User: The target is the HTH cro/C1-type domain-containing protein from Anaeromassilibacillus.

Target sequence: MKDKVTRDLLRMCQNFRRLRRERGISLEELSKNTLVEESLLQCLEADDVPDAFDVEQFCRMCEYFQIRPSEAFQEPKEANSDRNG

Starting nanobody, numbered sequentially: QVQLQESGGGLVQAGGSLRLSCAASGRTDNLLAMGWFRQAPGKEREFVAAILWFIDLTKYVDSVKGRFTISRDNSKNTVYLEMNSLKPEDTAVYYCGANDDYETPLLPRSEPDYWGQGTQVTVSS

Predicted starting complex, target first:
Amino acid sequence: MKDKVTRDLLRMCQNFRRLRRERGISLEELSKNTLVEESLLQCLEADDVPDAFDVEQFCRMCEYFQIRPSEAFQEPKEANSDRNG
Amino acid sequence: QVQLQESGGGLVQAGGSLRLSCAASGRTDNLLAMGWFRQAPGKEREFVAAILWFIDLTKYVDSVKGRFTISRDNSKNTVYLEMNSLKPEDTAVYYCGANDDYETPLLPRSEPDYWGQGTQVTVSS
């Protein structure tokens, strides 16, 4: 397993999941607004990033959540996030 | 603000391999993604491959999957396109493109913020 890549992808999943839940967005609503298949979103919710998830879909998620792409990977600097779980 | 310089193009026989390089210079601290596009004579420029600058998340156009590999070397501010099993249909001018973190959508969805000058790849039968 590639440690750095796996760690960064896990952080991405955690951040997208937190943002969705904090804003009260269903997976169905997220899918409609990002054009990411709901099945892929379910994988991300489970910390699984399948090969079908790509750069374009990543960008659509960031646009929807109104975050810069780099913020999807940030750890200690996430504002108002209770990431220490 | 960012300048891109391609190299590595040339003439190769079908089935052969080439590696393209694209070196970035200038204000590279905010690069988000780099990628490759190509334009054959009389056709529109088309997306080939992209990679995020800070993580190996990639995308390829279907016609090159399994044959081309995009990679990056952040210490050299360079992205590479390793092209294997080349076909005459791959003949085109290949352009490097880049986006930074703050301004535009990622390369597969829109025009890059920055372009290189292009490098010719010709695949003979």

Expert: All structures and effects described here are a model's predictions, unverified by measurement.

User: Are I to V at position 55, E to V at 103 and P to F at 108 likely to make the binder stickier?

Expert: Yes, likely stickier, and all three carry forward. In CDR2, binder V55 keeps target D8 and F73 but loses L9. In CDR3, two positions that had no steady contact now reach the target: V103 grazes E63, I67 and R68, and F108 lies against E56 and C59. The added nonpolar contact may help, though no substitution can be credited individually.

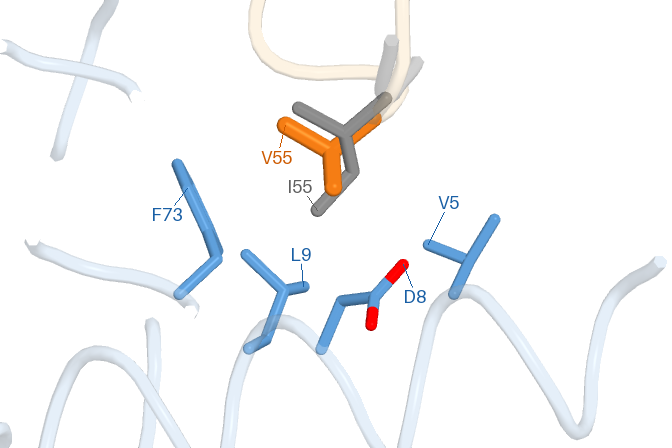
I to V at position 55 near target V5, D8, L9 and F73, with the old side chain gray, the new orange and the target blue. Throughout, dashed lines are the polar contacts of just the one model drawn; the description keeps to bonds found in a majority of the models.

User: How would K to I at position 59 and D to W at 101 affect the bound state?

Expert: It is predicted to be greatly destabilised, with no reliable pose. Binder K59 forms salt bridges with target D54 and E56, while binder D101 hydrogen-bonds to target S70, including its backbone. Hydrophobic replacements cannot reproduce these bonds, and either loss could be responsible.

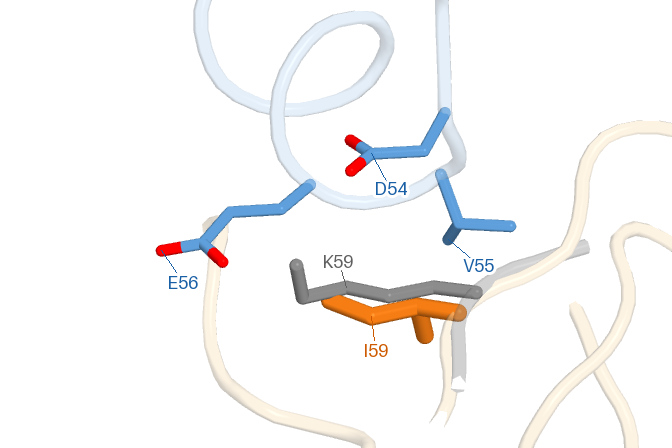
K to I at position 59, with target D54, V55 and E56.

User: Would a variant with F to H at position 108 bind less well than the best design so far?

Expert: Yes, it is predicted to bind less well. Histidine gains a hydrogen bond to target E56 but loses C59, and binder P105 comes away from target C59 and P69. Nonpolar contact seems worth more here than the new bond.

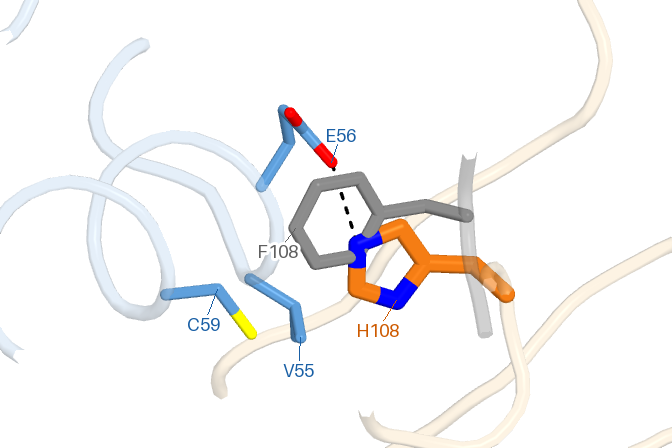
F to H at position 108, with target V55, E56 and C59.

User: Suppose we introduce L to G at position 32, D to Y at 101 and F to Q at 108. What happens to binding?

Expert: It would probably weaken sharply, and the model cannot place the binder with confidence. Glycine removes the CDR1 side chain resting on target P69, tyrosine replaces the carboxylate bonded to target S70, and glutamine puts a polar group where a ring meets target C59. Any of these could contribute.

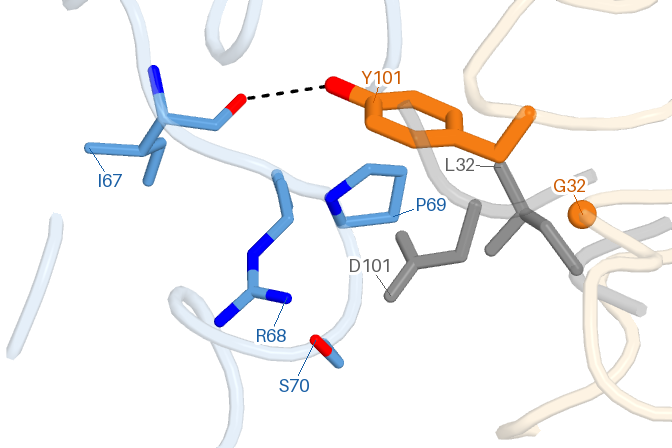
D to Y at position 101 and L to G at 32, with target I67, R68, P69 and S70.

User: Are T to K at position 58 and P to M at 105 likely to make the binder stickier?

Expert: No, likely less sticky. Binder K58 keeps the backbone hydrogen bond to target V55. M105, however, trades target C59 and P69 for E63, and binder F108 also loses C59. That lost packing may outweigh a new salt bridge between binder D101 and target R68.

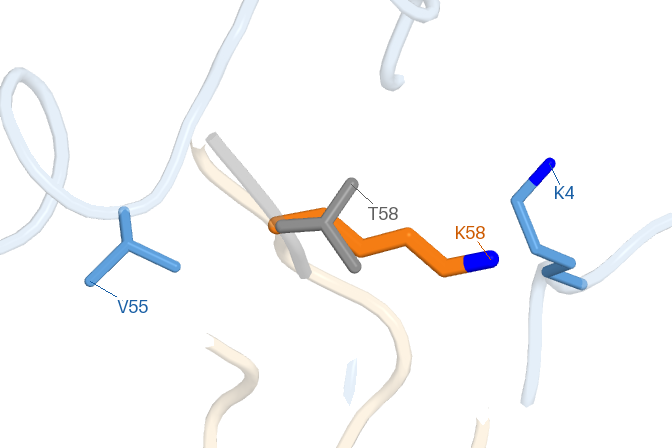
T to K at position 58, with target K4 and V55.

User: How would you characterise the impact of A to I at position 33 on the bound state?

Expert: The model has it stabilised, so I33 is kept. Alanine makes no steady contact, whereas isoleucine just reaches target V55 and C59. Binder L57 also regains target V55, although binder P105 loses C59. The larger side chain plausibly fills space beside this hydrophobic patch.

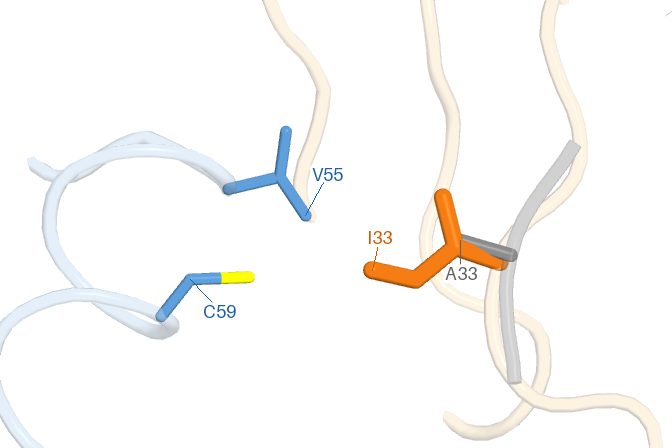
A to I at position 33, with target V55 and C59.

User: Would L to R at position 32, D to N at 101 and F to Q at 108 bind less well than the best design so far?

Expert: Yes, far less well by prediction, and no dependable pose emerges. Asparagine keeps aspartate's shape but lacks its charge beside target R68 and S70. Arginine and glutamine replace hydrophobic side chains touching target P69 and V55, respectively. Their separate effects are unknown.

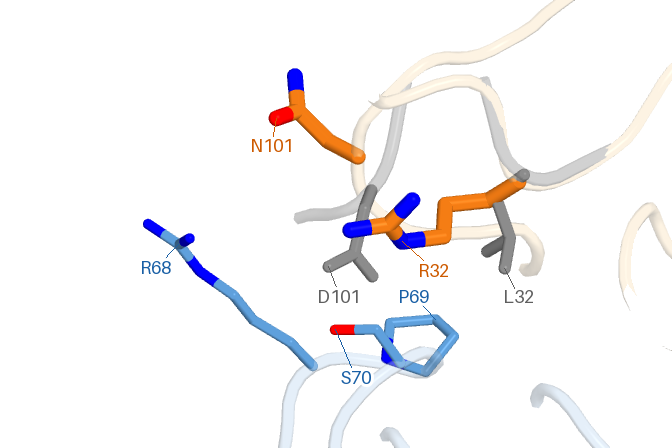
D to N at position 101 and L to R at 32, laid onto the earlier pose, with target R68, P69 and S70.

User: Suppose L to D at position 57 and Y to W at 102 are introduced. What happens?

Expert: Binding would probably become much weaker, with the pose left uncertain. Binder L57 sits among target L9, F53, V55 and F58, where burying a charge should be costly. That seems the likelier cause, since binder Y102 only skims target R68 and P69.

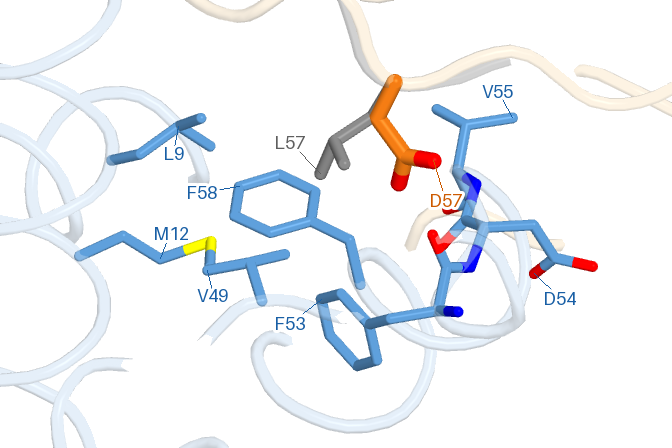
L to D at position 57, laid onto the earlier pose, with target L9, F53, V55, F58 and their neighbours.

User: Is F to I at position 54 likely to make the binder stickier?

Expert: Yes, likely stickier, and it joins the best design so far. Binder residue 54 keeps target F73 while exchanging S70 for D8. A compact, branched side chain may fit beside F73 better than another ring does.

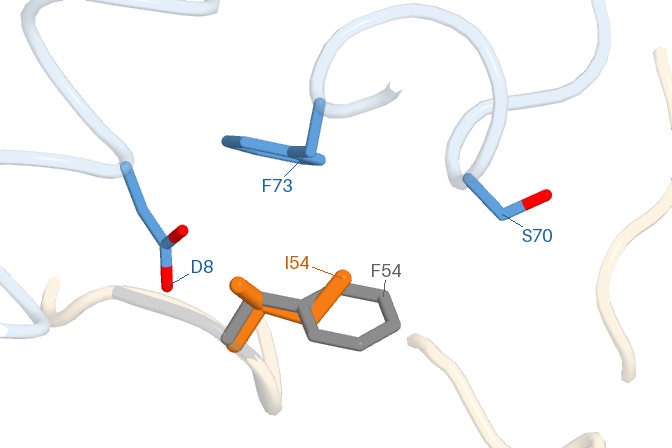
F to I at position 54, with target D8, S70 and F73.

User: What do L to W at position 57, T to E at 58 and D to Q at 101 do to the bound state?

Expert: They are predicted to destabilise it greatly, and the pose shifts. W57 reaches target L9, M12 and V49 but loses V55. E58 pairs with target K2, but its backbone bond to target V55 disappears. Q101 touches target P69, giving up the bonds to R68 and S70. The new contacts apparently cannot make up for those lost.

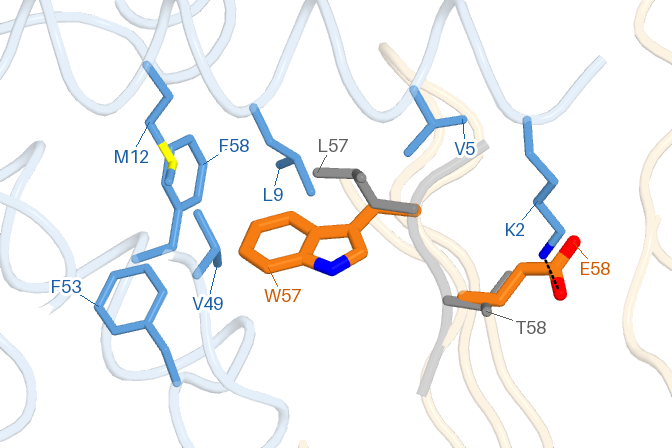
L to W at position 57 and T to E at 58, with the old binder laid onto the new pose, near target K2, L9, M12, V49 and F53.

User: Would L to V at position 32 and Y to N at 102 bind less well than the best design so far?

Expert: No, the variant is expected to bind better, and both substitutions stay. V32 still rests on target P69, and N102 brushes R68 as well as P69. Such similar contacts do not explain the gain.

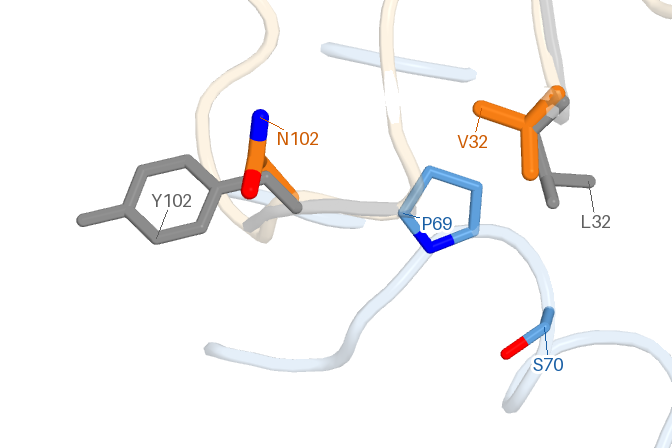
L to V at position 32 and Y to N at 102, with target P69 and S70.

User: What would happen with V to M at position 32, L to W at 57 and V to H at 103?

Expert: Binding would probably weaken a great deal. M32 retains target P69, but H103 only grazes target Q66, I67 and R68, where valine sits snugly. W57 again extends to target L9, M12 and V49, and binder T58 again loses its backbone bond to target V55. Tryptophan's bulk may push that stretch of CDR2 out of position.

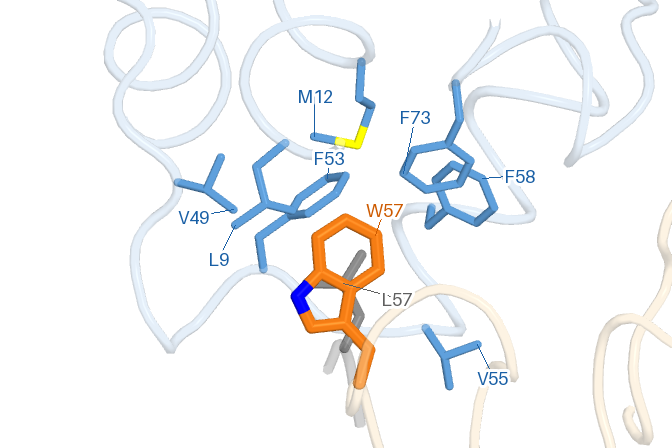
L to W at position 57, with target L9, M12, V49, F53, V55 and F58.

User: Is F to M at position 108 likely to make the binder stickier?

Expert: No, likely unchanged, so F108 stays. Methionine covers the same target residues, V55 and E56, suggesting that a sizeable hydrophobic side chain is enough without a ring.

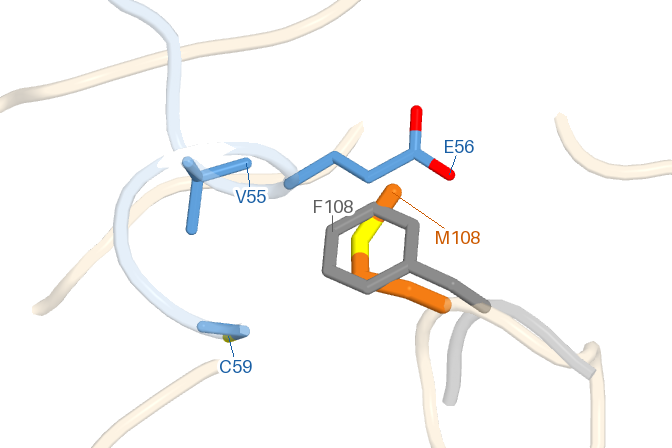
F to M at position 108, with target V55, E56 and C59.

User: How do T to P at position 58, K to E at 59 and N to H at 102 affect the bound state?

Expert: It is strongly destabilised in the model. Proline has no backbone NH, and the hydrogen bond to target V55 is lost. E59 bonds to the backbone of target E56, but faces like charges at D54 and E56 where lysine makes salt bridges. Binder L57 also loses target V55 and F58. H102 keeps asparagine's light contacts, so the CDR2 substitutions are the likelier causes.

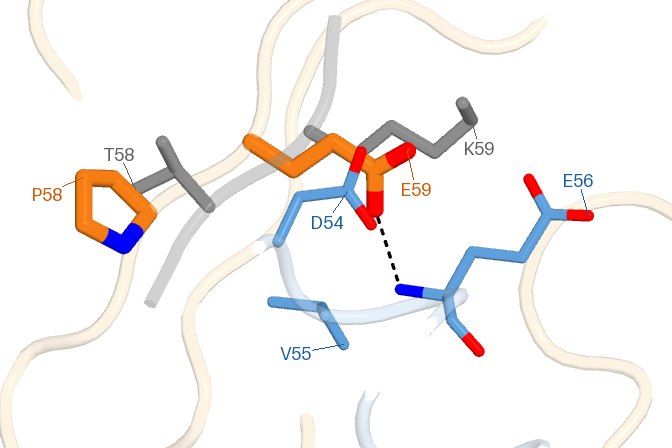
K to E at position 59 and T to P at 58, with target D54, V55 and E56.

User: Would D to W at position 101 and V to H at 103 bind less well than the best design so far?

Expert: Yes, much less well, according to the prediction. W101 spreads over target C62, E63, R68 and P69 but forfeits the R68 salt bridge and the S70 hydrogen bonds. H103 loses valine's hold on target Q66, I67 and R68. Broad contact appears a poor replacement for these specific interactions.

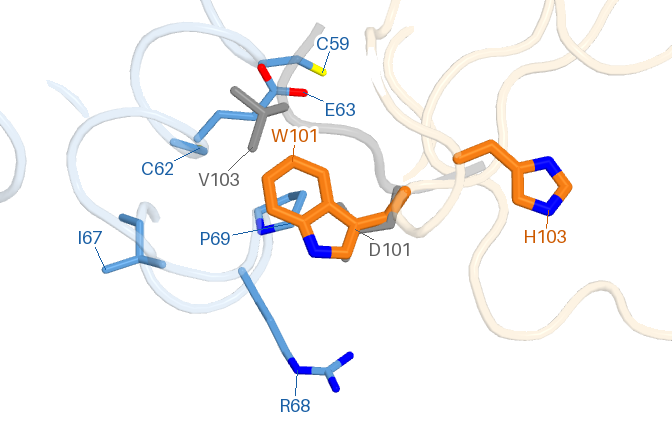
D to W at position 101 and V to H at 103, with the old binder laid onto the new pose, near target C62, E63, R68 and P69.

User: Suppose I to V at position 54 and T to V at 104 are introduced. How does binding respond?

Expert: Probably little change at all, and neither is kept. Binder V54 still meets target D8 and F73, and V104 still meets target E63. Both resemble the side chains they replace, which may explain the tolerance.

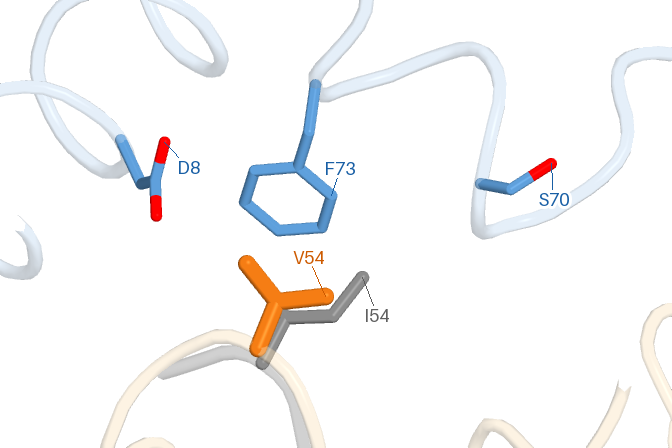
I to V at position 54, with target D8, S70 and F73.

User: Are L to I at position 57, V to T at 103 and F to L at 108 likely to make the binder stickier?

Expert: No, likely about the same, so the best design so far stands. I57 gains target L9, M12 and D54 but loses F58. T103 makes no steady contact, and L108 keeps only target E56, while binder L106 picks up target C59. Gains and losses may cancel.

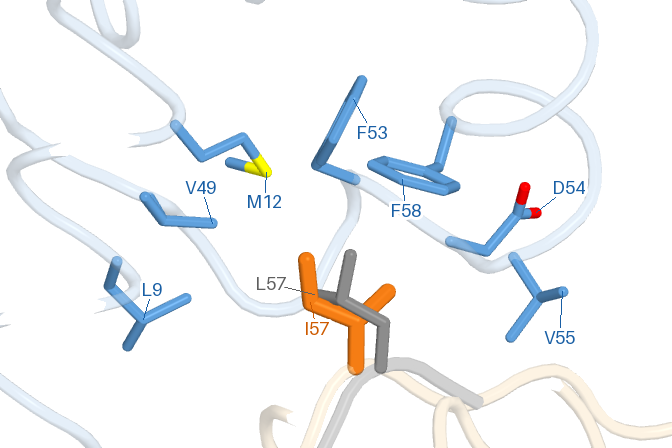
L to I at position 57, with target L9, M12, F53, D54, V55 and F58.

User: What is the impact of N to G at position 30, D to G at 56 and P to I at 105 on the bound state?

Expert: It is predicted to be stabilised, and all three are kept. I105 spans target C59 and P69, where proline touches only C59, and binder T104 gains a hydrogen bond to target E63. Binder positions 30 and 56 make no steady contact before or after, but the glycines could contribute through loop shape.

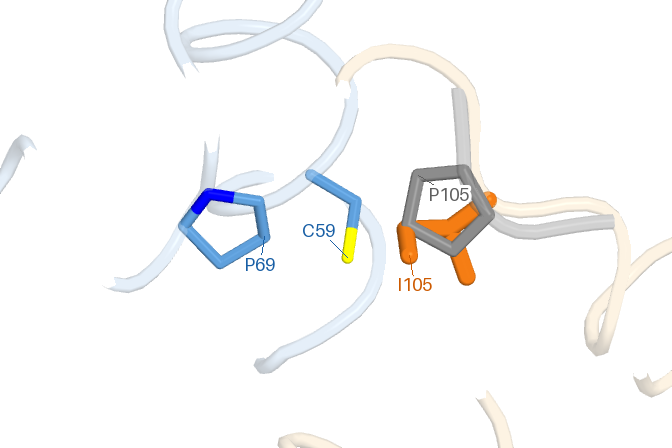
P to I at position 105, with target C59 and P69.

User: Which design is best overall?

Expert: The one from that step, which has a confidently modelled interface and is predicted to bind far better than the start.

Final sequence: QVQLQESGGGLVQAGGSLRLSCAASGRTDGLVIMGWFRQAPGKEREFVAAILWIVGLTKYVDSVKGRFTISRDNSKNTVYLEMNSLKPEDTAVYYCGANDDNVTILLFRSEPDYWGQGTQVTVSS

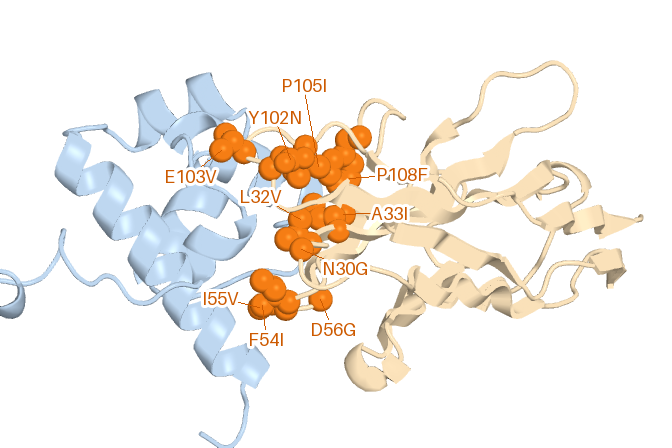
The final complex, with the target pale blue, the binder pale orange and side chains that differ from the start as orange spheres.

User: What does this target want from a binder?

Expert: The predictions favor moderately sized hydrophobic side chains held between polar anchors. In CDR2, binder L52, I54, V55 and L57 together cover target L9, F53, V55, F58 and F73. Position 54 does better with I than F, and position 57 appears to accept L or I. Binder I33, I105 and F108 cover target V55, C59 and P69, with M also acceptable at 108. Binder V32 rests on target P69, and V103 lies along target Q66, I67 and R68.

The apparent anchors are binder K59, whose positive charge meets target D54 and E56; binder D101, whose carboxylate meets target R68 and S70; and the backbone of binder T58, bonded to target V55. Binder T104 adds a bond to target E63.

The predictions argue against histidine at binder position 108. They also disfavor replacing K59 or D101, aspartate or tryptophan at 57, proline at 58 and histidine at 103, although those substitutions appear only in combinations, so their individual costs are inferred.